# A nanobody against a bacterial DUF1653 domain-containing protein

Our starting nanobody sits across the strands of a bacterial DUF1653 domain-containing protein, with CDR3 reaching to a nearby helix and loops. Every structure and binding outcome we discuss is computed by a model, and none is measured in an assay.

Target: MDRDLRPGDIVRNFKRETVHPDSDLYLYQIIAFATHSETNEKLVIYQALYRPFGVWARPYDMFMSEVDREKYPEISQRYRFEKIEN

Starting design: QVQLVESGGALVQPGGSLRLSCAASGFISSIVEMRWYRQAPGKEREWVAAIMLPSGIPTYEDSVKGRFTISRDDARNTVYLQMNSLKPEDTAVYYCAAKAIVFSSSSGRPTVKEHWGQGTQVTVSS

Computed backbone of the complex, before any changes:
């Protein structure tokens, strides 16, 4: 498991397990790591690879965190976002 | 399948300019990044520049920053490398590469696959 995620990496969100495997839903590209100008919090900037290609920000620690097993006991993916393998 | 065709390589004088093209065809909607690499004789292939898709955000290797510009033409599914202030050390075969998502119908686990062009020769010499 590669937890050294970098700009350019393609990741899947754990909710992708709930959609058809041929779907492009819940796939993202990491664009950058940013610093919140007021709070100094580290953020991950990422873009959906499905329409309408929205750009999102999420706190770095939350982006890197594990799936909440109490809320989502049926999900097999360990981390909320995982790099898709070659 | 994704197919990549590079063109535009030529012999140019030091200080000159050249624009390389990389035309993509096939299942191009799955491409998430286009990259340029180069390989000089007797040396390892090295990364030169990349452009993220769909965002269009470029990145560059330090030795080419300010001299090379990667860009795209979405209508033609083509990525360009504009090379200015060329030096003899820029002499190499230049390769285009694409990072593409491959969906799996049986597992729900997509993968990333790299596709490569055949290369185009750039020679910077007096």
């Amino acid at each position: 498991m590669d937890r050294d995620l970098r700009p350019g990496d393609i990741v899947r969100n754990f909710k992708r397990e709930t959609v058809h495997p041929d779907s492009d839903l819940y796939l993202y590209q990491i664009i950058a790591f940013a610093t919140h100008s007021e709070t100094n919090e580290k953020l991950v900037i990422y873009q959906a690879l499905y329409r309408p290609f929205g750009v999102w920000a999420r706190p770095y620690d939350m982006f890197m965190s594990e799936v909440d097993r109490e809320k989502y006991p049926e999900i097999s993916q360990r981390y909320r976002f995982e790099k898709i393998e070659n | 399948q994704v197919q990549l065709v590079e063109s535009g390589g030529a012999l140019v004088q030091p200080g000159g300019s050249l624009r390389l093209s990389c035309a993509a065809s096939g299942f191009i909607s799955s491409i998430v990044e286009m990259r340029w690499y180069r390989q000089a004789p007797g040396k390892e292939r090295e990364w030169v520049a990349a452009i993220m898709l769909p965002s269009g955000i470029p990145t560059y290797e330090d030795s080419v920053k300010g001299r090379f510009t990667i860009s795209r033409d979405d209508a033609r599914n083509t990525v360009y490398l504009q090379m200015n202030s060329l030096k003899p050390e820029d002499t190499a075969v230049y390769y285009c590469a694409a990072k593409a998502i491959v969906f799996s119908s049986s597992s729900g686990r997509p993968t990333v696959k790299e596709h490569w062009g055949q290369g185009t020769q750039v020679t910077v010499s007096s």

Numbering runs sequentially along each chain, and residues are the binder's unless assigned to the target.

In CDR1, Val32 rests on target Ile10 and Leu49. In CDR2, Met52 and Ile57 meet target Ile31, while Pro54 lies against target Gln47 and Phe53. In CDR3, Ile101, Pro110 and Val112 cover a hydrophobic patch of target Ile10, Leu27 and Ile84, and Phe103 reaches the target's Asp22–Asp24 loop.

Each candidate is made from, and compared with, the best so far: the working design.

## Serine 55 to threonine, serine 105 to asparagine

This candidate is predicted to bind worse. Ser55 in CDR2 grazes target Ile31 and Gln47, and Ser105 in CDR3 grazes target Asp22. Both replacements add bulk, but the model finds no reliable pose to explain the loss.

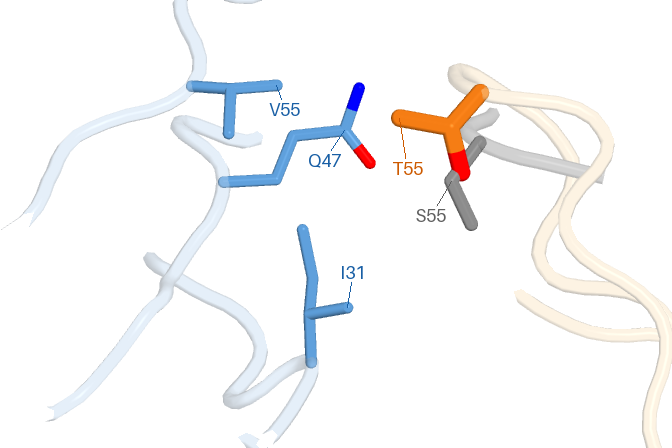
Serine 55 to threonine near target Ile31 and Gln47, with the old side chain gray, the new orange and target residues blue. Each close-up shows one of several predicted models, with close polar atoms joined by dashes; the text counts only contacts that most of the models share.

## Serine 55 to threonine, arginine 109 to serine

Predicted affinity is lower, and the pose is uncertain. Arg109 in CDR3 has no steady contact to lose. Suspicion falls on the recurring threonine, whose branch may fit poorly, though it is never tested alone.

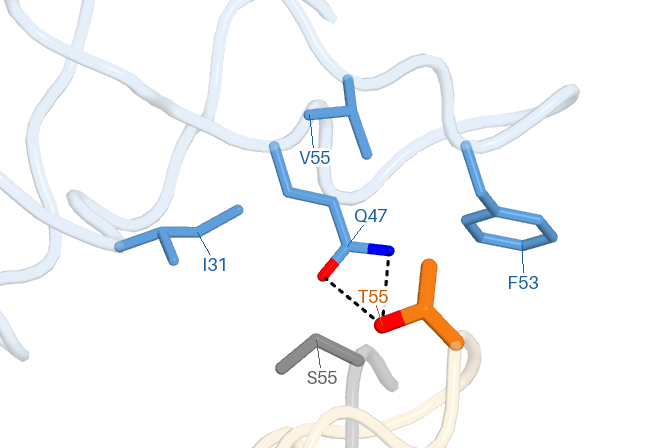
Serine 55 to threonine near target Ile31, Gln47 and Phe53.

## Methionine 52 to leucine, phenylalanine 103 to isoleucine

This pair comes out far ahead in the prediction and becomes the working design. Leu52 keeps methionine's contacts with target Gly8, Gln29 and Ile31 but releases Pro7. Ile103 retains only target Asp24. At target Arg16, a backbone hydrogen bond from Gly108 replaces Pro110's packing. The less flexible leucine may suit the strands, but we cannot credit either mutation separately.

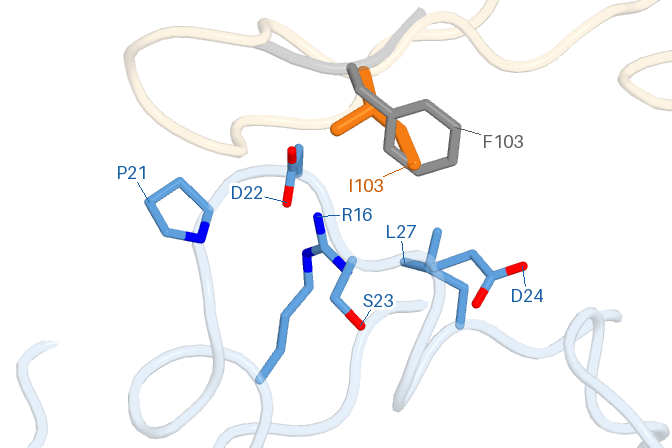
Phenylalanine 103 to isoleucine beside target Asp22, Ser23 and Asp24.

## Serine 55 to alanine, isoleucine 103 to phenylalanine

The candidate is predicted to bind worse. Ala55 gains a backbone hydrogen bond to target Gln47, and Phe103 recovers target Asp22, Ser23 and Leu27, while Gly108's bond disappears. Losing that bond or the serine hydroxyl may outweigh the wider packing.

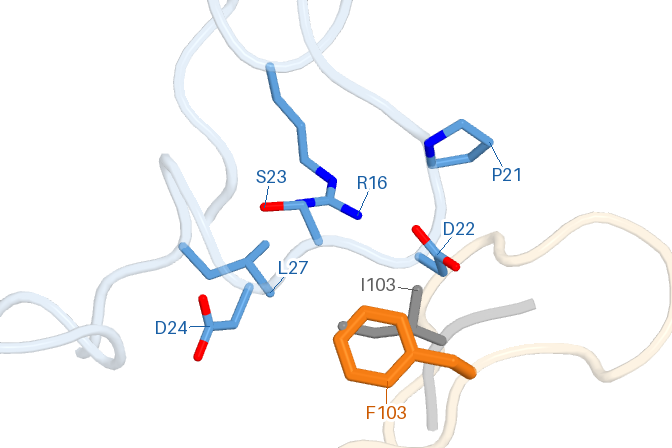
Isoleucine 103 to phenylalanine beside target Asp22, Ser23 and Leu27.

## Proline 110 to glutamate, threonine 111 to serine

Predicted affinity is about level, so the working design stays. Glu110 forms salt bridges with target Arg12 and Arg16 but gives up Leu27. Ser111 loses threonine's packing against target Asn86, and Gly108's bond goes too. Charge pairing may merely offset these losses.

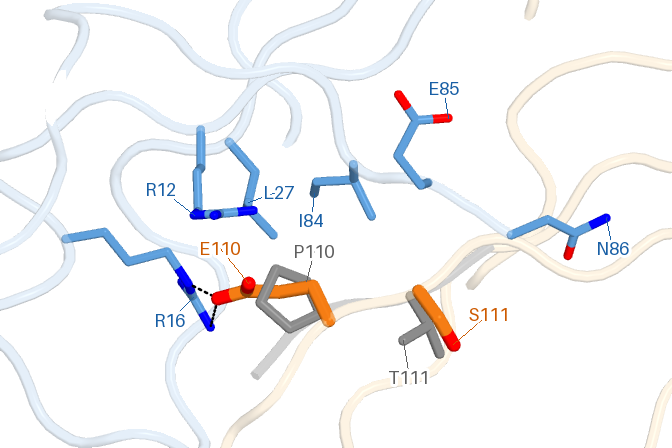
Proline 110 to glutamate and threonine 111 to serine near target Arg12, Arg16 and Asn86.

## Isoleucine 28 to threonine, glycine 108 to arginine, arginine 109 to isoleucine, glutamate 114 to glutamine

This candidate is predicted to bind better, and we carry all four mutations forward. Ile109 now lies against target Arg12, plausibly a better neighbor for it than another positive charge. Arg108 only brushes target Arg16, losing glycine's hydrogen bond. Positions 28 in CDR1 and 114 in CDR3 make no lasting contact before or after, and their contributions are unknown.

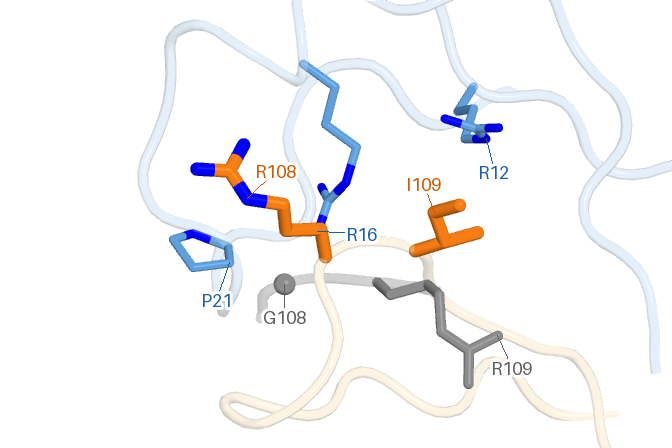
Glycine 108 to arginine and arginine 109 to isoleucine near target Arg12 and Arg16.

## Valine 32 to glycine, isoleucine 57 to leucine

The pair comes out behind in the prediction. Gly32 keeps the backbone hydrogen bond to target Gln29 but has no side chain to cover target Ile10 and Leu49. Leu57 hardly reaches target Ile31. Thinner hydrophobic packing is the likely cost.

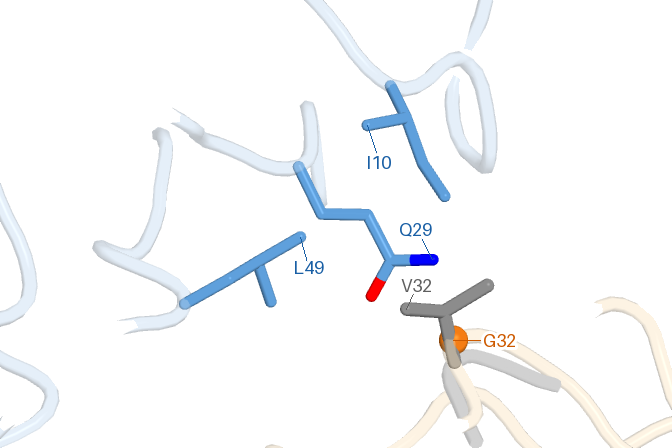
Valine 32 to glycine beside target Ile10, Gln29 and Leu49.

## Isoleucine 103 to phenylalanine, threonine 111 to arginine

Predicted affinity is higher, giving us a new working design. Phe103 keeps target Asp22 and trades Asp24 for Ser23. Arg111 turns a glancing contact into a hydrogen bond to the backbone of target Asn86. Arg108 now bonds to target Arg16 and the backbones of target Glu17 and Val19. Phenylalanine accompanied a loss earlier, so either its context matters or Arg111 supplies the gain.

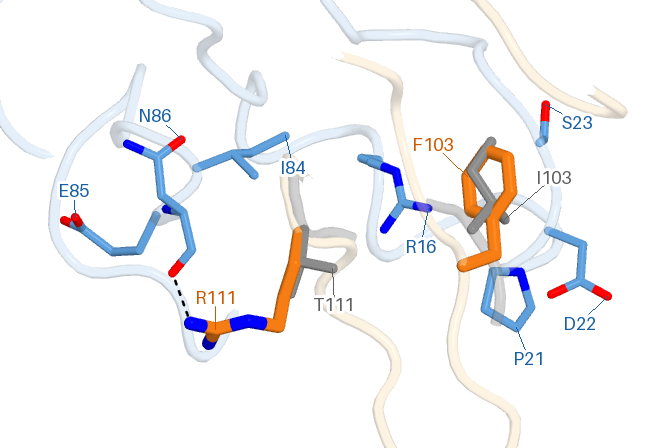
Isoleucine 103 to phenylalanine and threonine 111 to arginine with target Asp22, Ser23 and Asn86.

## Serine 55 to arginine, proline 110 to alanine

This candidate is predicted to bind far worse and has no dependable pose. In the working design, Ser55's backbone bonds to target Gln47, and Pro110 nestles against target Arg16, Leu27 and Ile84. Arginine may crowd CDR2, while alanine may loosen CDR3.

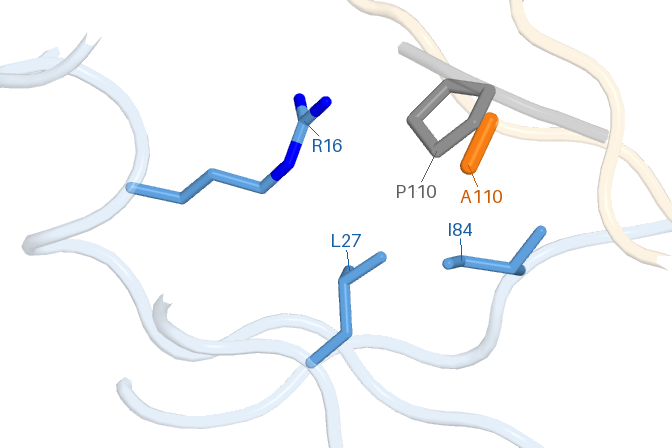
Proline 110 to alanine, laid onto the earlier pose, near target Arg16, Leu27 and Ile84.

## Leucine 52 to isoleucine, leucine 53 to isoleucine, proline 54 to alanine, isoleucine 101 to glutamate

Predicted affinity is much lower, and the model cannot place the binder with confidence. The CDR2 mutations reshape a stretch facing target Gln29, Gln47 and Phe53. Glu101 would bring a charge near target Ile10 and Leu27, which isoleucine lightly touches. Either change could be responsible.

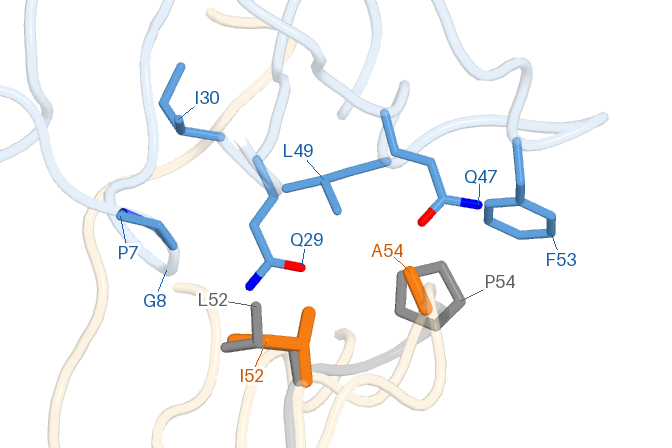
Leucine 52 to isoleucine and proline 54 to alanine, laid onto the earlier pose, near target Gln29 and Phe53.

## Isoleucine 109 to tyrosine, proline 110 to tyrosine

The prediction puts this candidate behind. Tyr110 spreads onto the target's Asp22 loop and bonds to its backbone, but leaves target Ile84. Tyr109 loses target Arg12, and Arg108 loses its bonds to target Arg16 and Glu17. The large rings may displace CDR3.

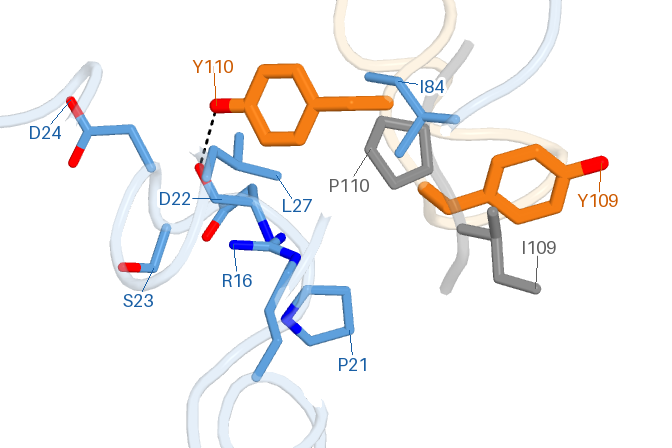
Isoleucine 109 and proline 110 to tyrosine near target Arg16, Asp22 and Ile84.

## Leucine 52 to phenylalanine, serine 55 to alanine, isoleucine 57 to valine, isoleucine 109 to lysine

Here binding is predicted to be far worse. With no trustworthy pose, we can only infer why. Phe52 may crowd target Gly8 and Gln29, Val57 may fall short of target Ile31, and Lys109 may repel target Arg12.

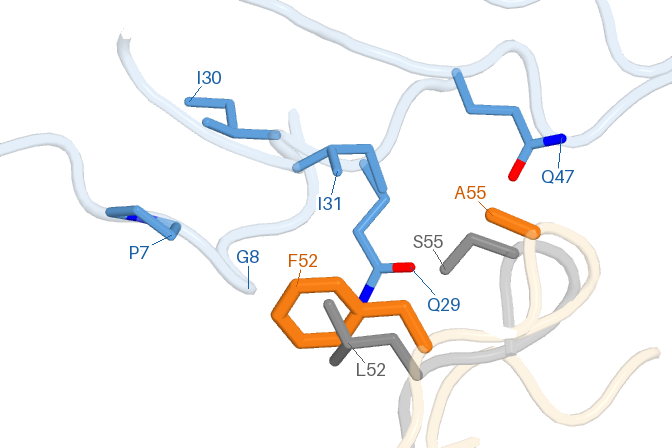
Leucine 52 to phenylalanine and serine 55 to alanine near target Gly8, Gln29 and Gln47.

## Proline 54 to alanine, phenylalanine 103 to aspartate

This pair falls far behind in the prediction, and no clear pose emerges. Alanine removes the ring that meets target Gln47 and Phe53. Aspartate would put a negative charge beside target Asp22, where phenylalanine packs, so repulsion is plausible.

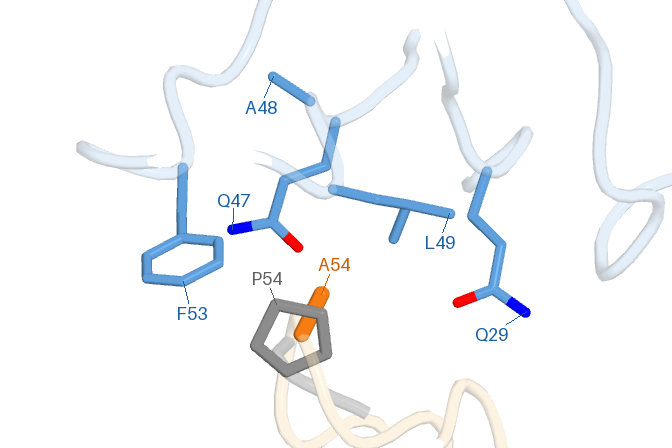
Proline 54 to alanine beside target Gln47 and Phe53.

## Leucine 52 to methionine, arginine 108 to glycine, isoleucine 109 to arginine, valine 112 to leucine

Predicted affinity is lower. Met52 exchanges target Gly8 for Pro7, and Leu112 preserves valine's contacts. The likelier costs are Gly108, which loses arginine's hydrogen bonds around the target helix, and Arg109, which brings like charge close to target Arg12.

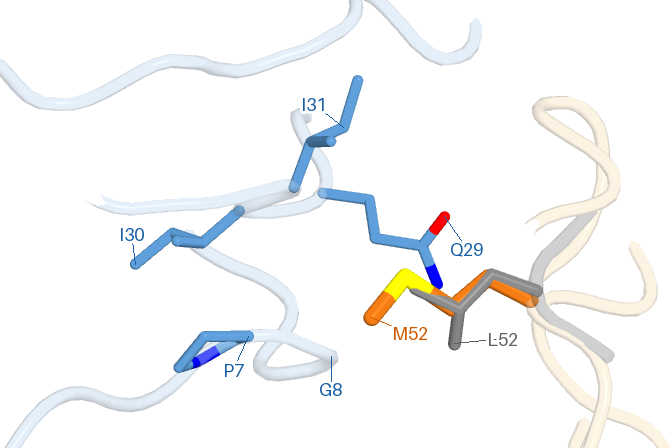
Leucine 52 to methionine beside target Pro7, Gly8 and Gln29.

## Isoleucine 101 to phenylalanine, phenylalanine 103 to asparagine, isoleucine 109 to methionine, proline 110 to tyrosine

The candidate is predicted to bind much worse. Phe101 packs more fully, against target Ile10, Leu27 and Leu49, but much of CDR3 seems to let go. Asn103 leaves the target loop, Met109 leaves target Arg12, and Tyr110 only skims the surface. Arg108 and Arg111 lose their bonds to the target backbone.

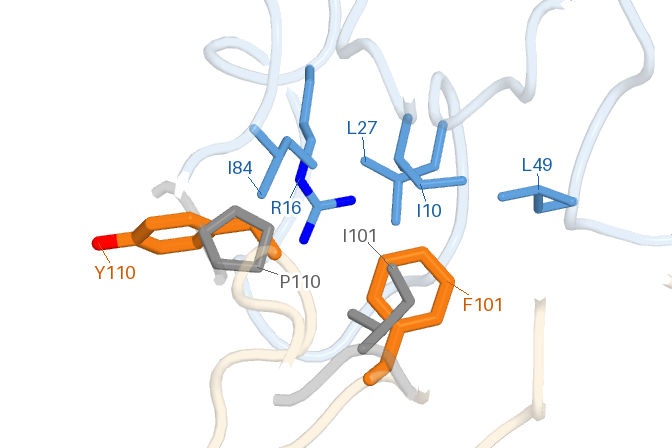
Isoleucine 101 to phenylalanine and proline 110 to tyrosine near target Ile10, Leu27 and Ile84.

## Serine 30 to tyrosine, leucine 52 to tyrosine

Predicted affinity is far lower. Tyr30 in CDR1 loses serine's faint contacts, and Tyr52 trades target Gly8 for Ile31. Although hydrogen bonds appear elsewhere, Val32 loses target Ile10 and its bond to target Gln29, suggesting that the added bulk unseats CDR1.

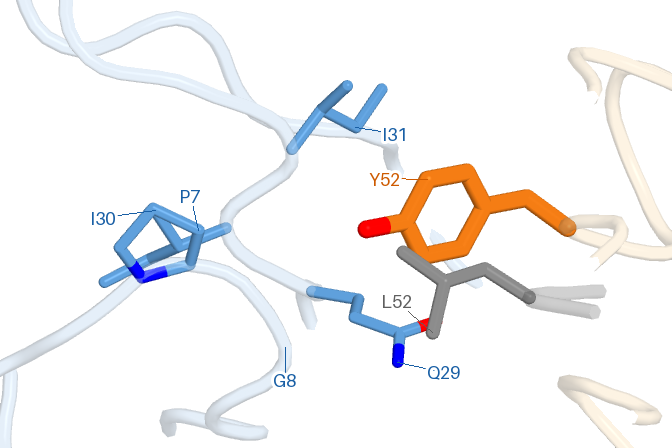
Leucine 52 to tyrosine beside target Gly8, Gln29 and Ile31.

## Isoleucine 57 to threonine, glutamine 114 to glutamate

This candidate comes out behind in the prediction. The smaller, polar Thr57 scarcely meets target Ile31, and Arg111's bond to target Asn86 disappears. Position 114 still has no steady contact. Lost packing is a plausible cause, though the added charge may also matter.

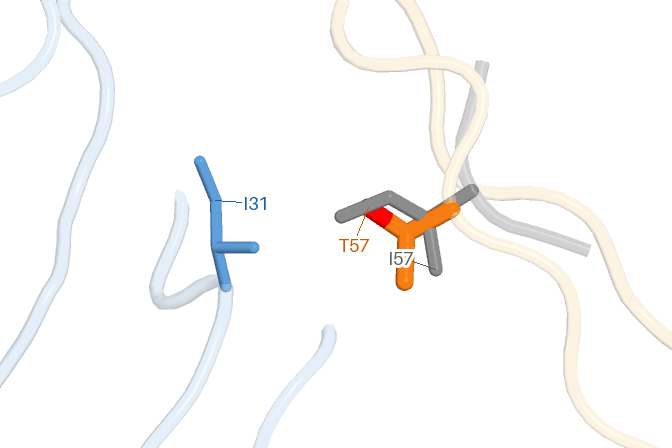
Isoleucine 57 to threonine beside target Ile31.

## What this target wants from a binder

The best design overall is the candidate that introduces isoleucine 103 to phenylalanine with threonine 111 to arginine. It differs from the start by Thr28, Leu52, Arg108, Ile109, Arg111 and Gln114. It is predicted to bind far better than the start, with a confidently modelled interface.

Final design: QVQLVESGGALVQPGGSLRLSCAASGFTSSIVEMRWYRQAPGKEREWVAAILLPSGIPTYEDSVKGRFTISRDDARNTVYLQMNSLKPEDTAVYYCAAKAIVFSSSSRIPRVKQHWGQGTQVTVSS

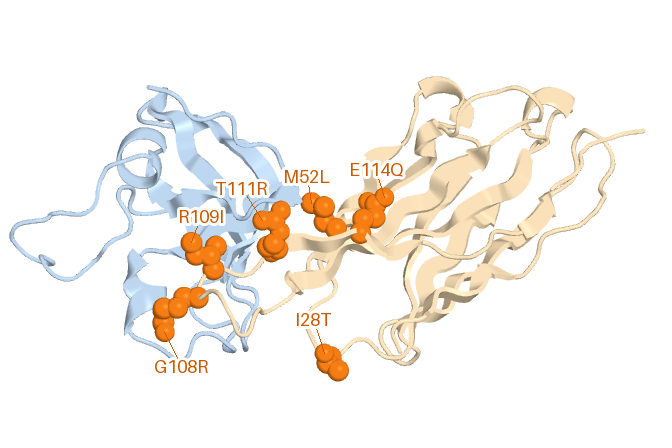
The final complex, with the target pale blue, the binder pale orange and side chains that differ from the start as orange spheres.

Because mutations always come in groups, preferences at single positions are inferences. Over the target's strands, the predictions favor moderately sized hydrophobic side chains: Val32, Leu52, Pro54, Ile57, Pro110 and Val112, whose backbone also pairs with target Glu85. They favor keeping the small Ser55 beside target Gln47.

Toward the helix and loops, they favor Phe103 against target Asp22 and Ser23, uncharged Ile109 against target Arg12, and arginines at 108 and 111 that hydrogen-bond to the target backbone.

They disfavor aromatic rings at 52 and 110, reduced packing at 32 and 57, negative charge at 101 or 103, and positive charge at 109. Across these predictions, a new contact is often a poor bargain when it unseats its neighbors.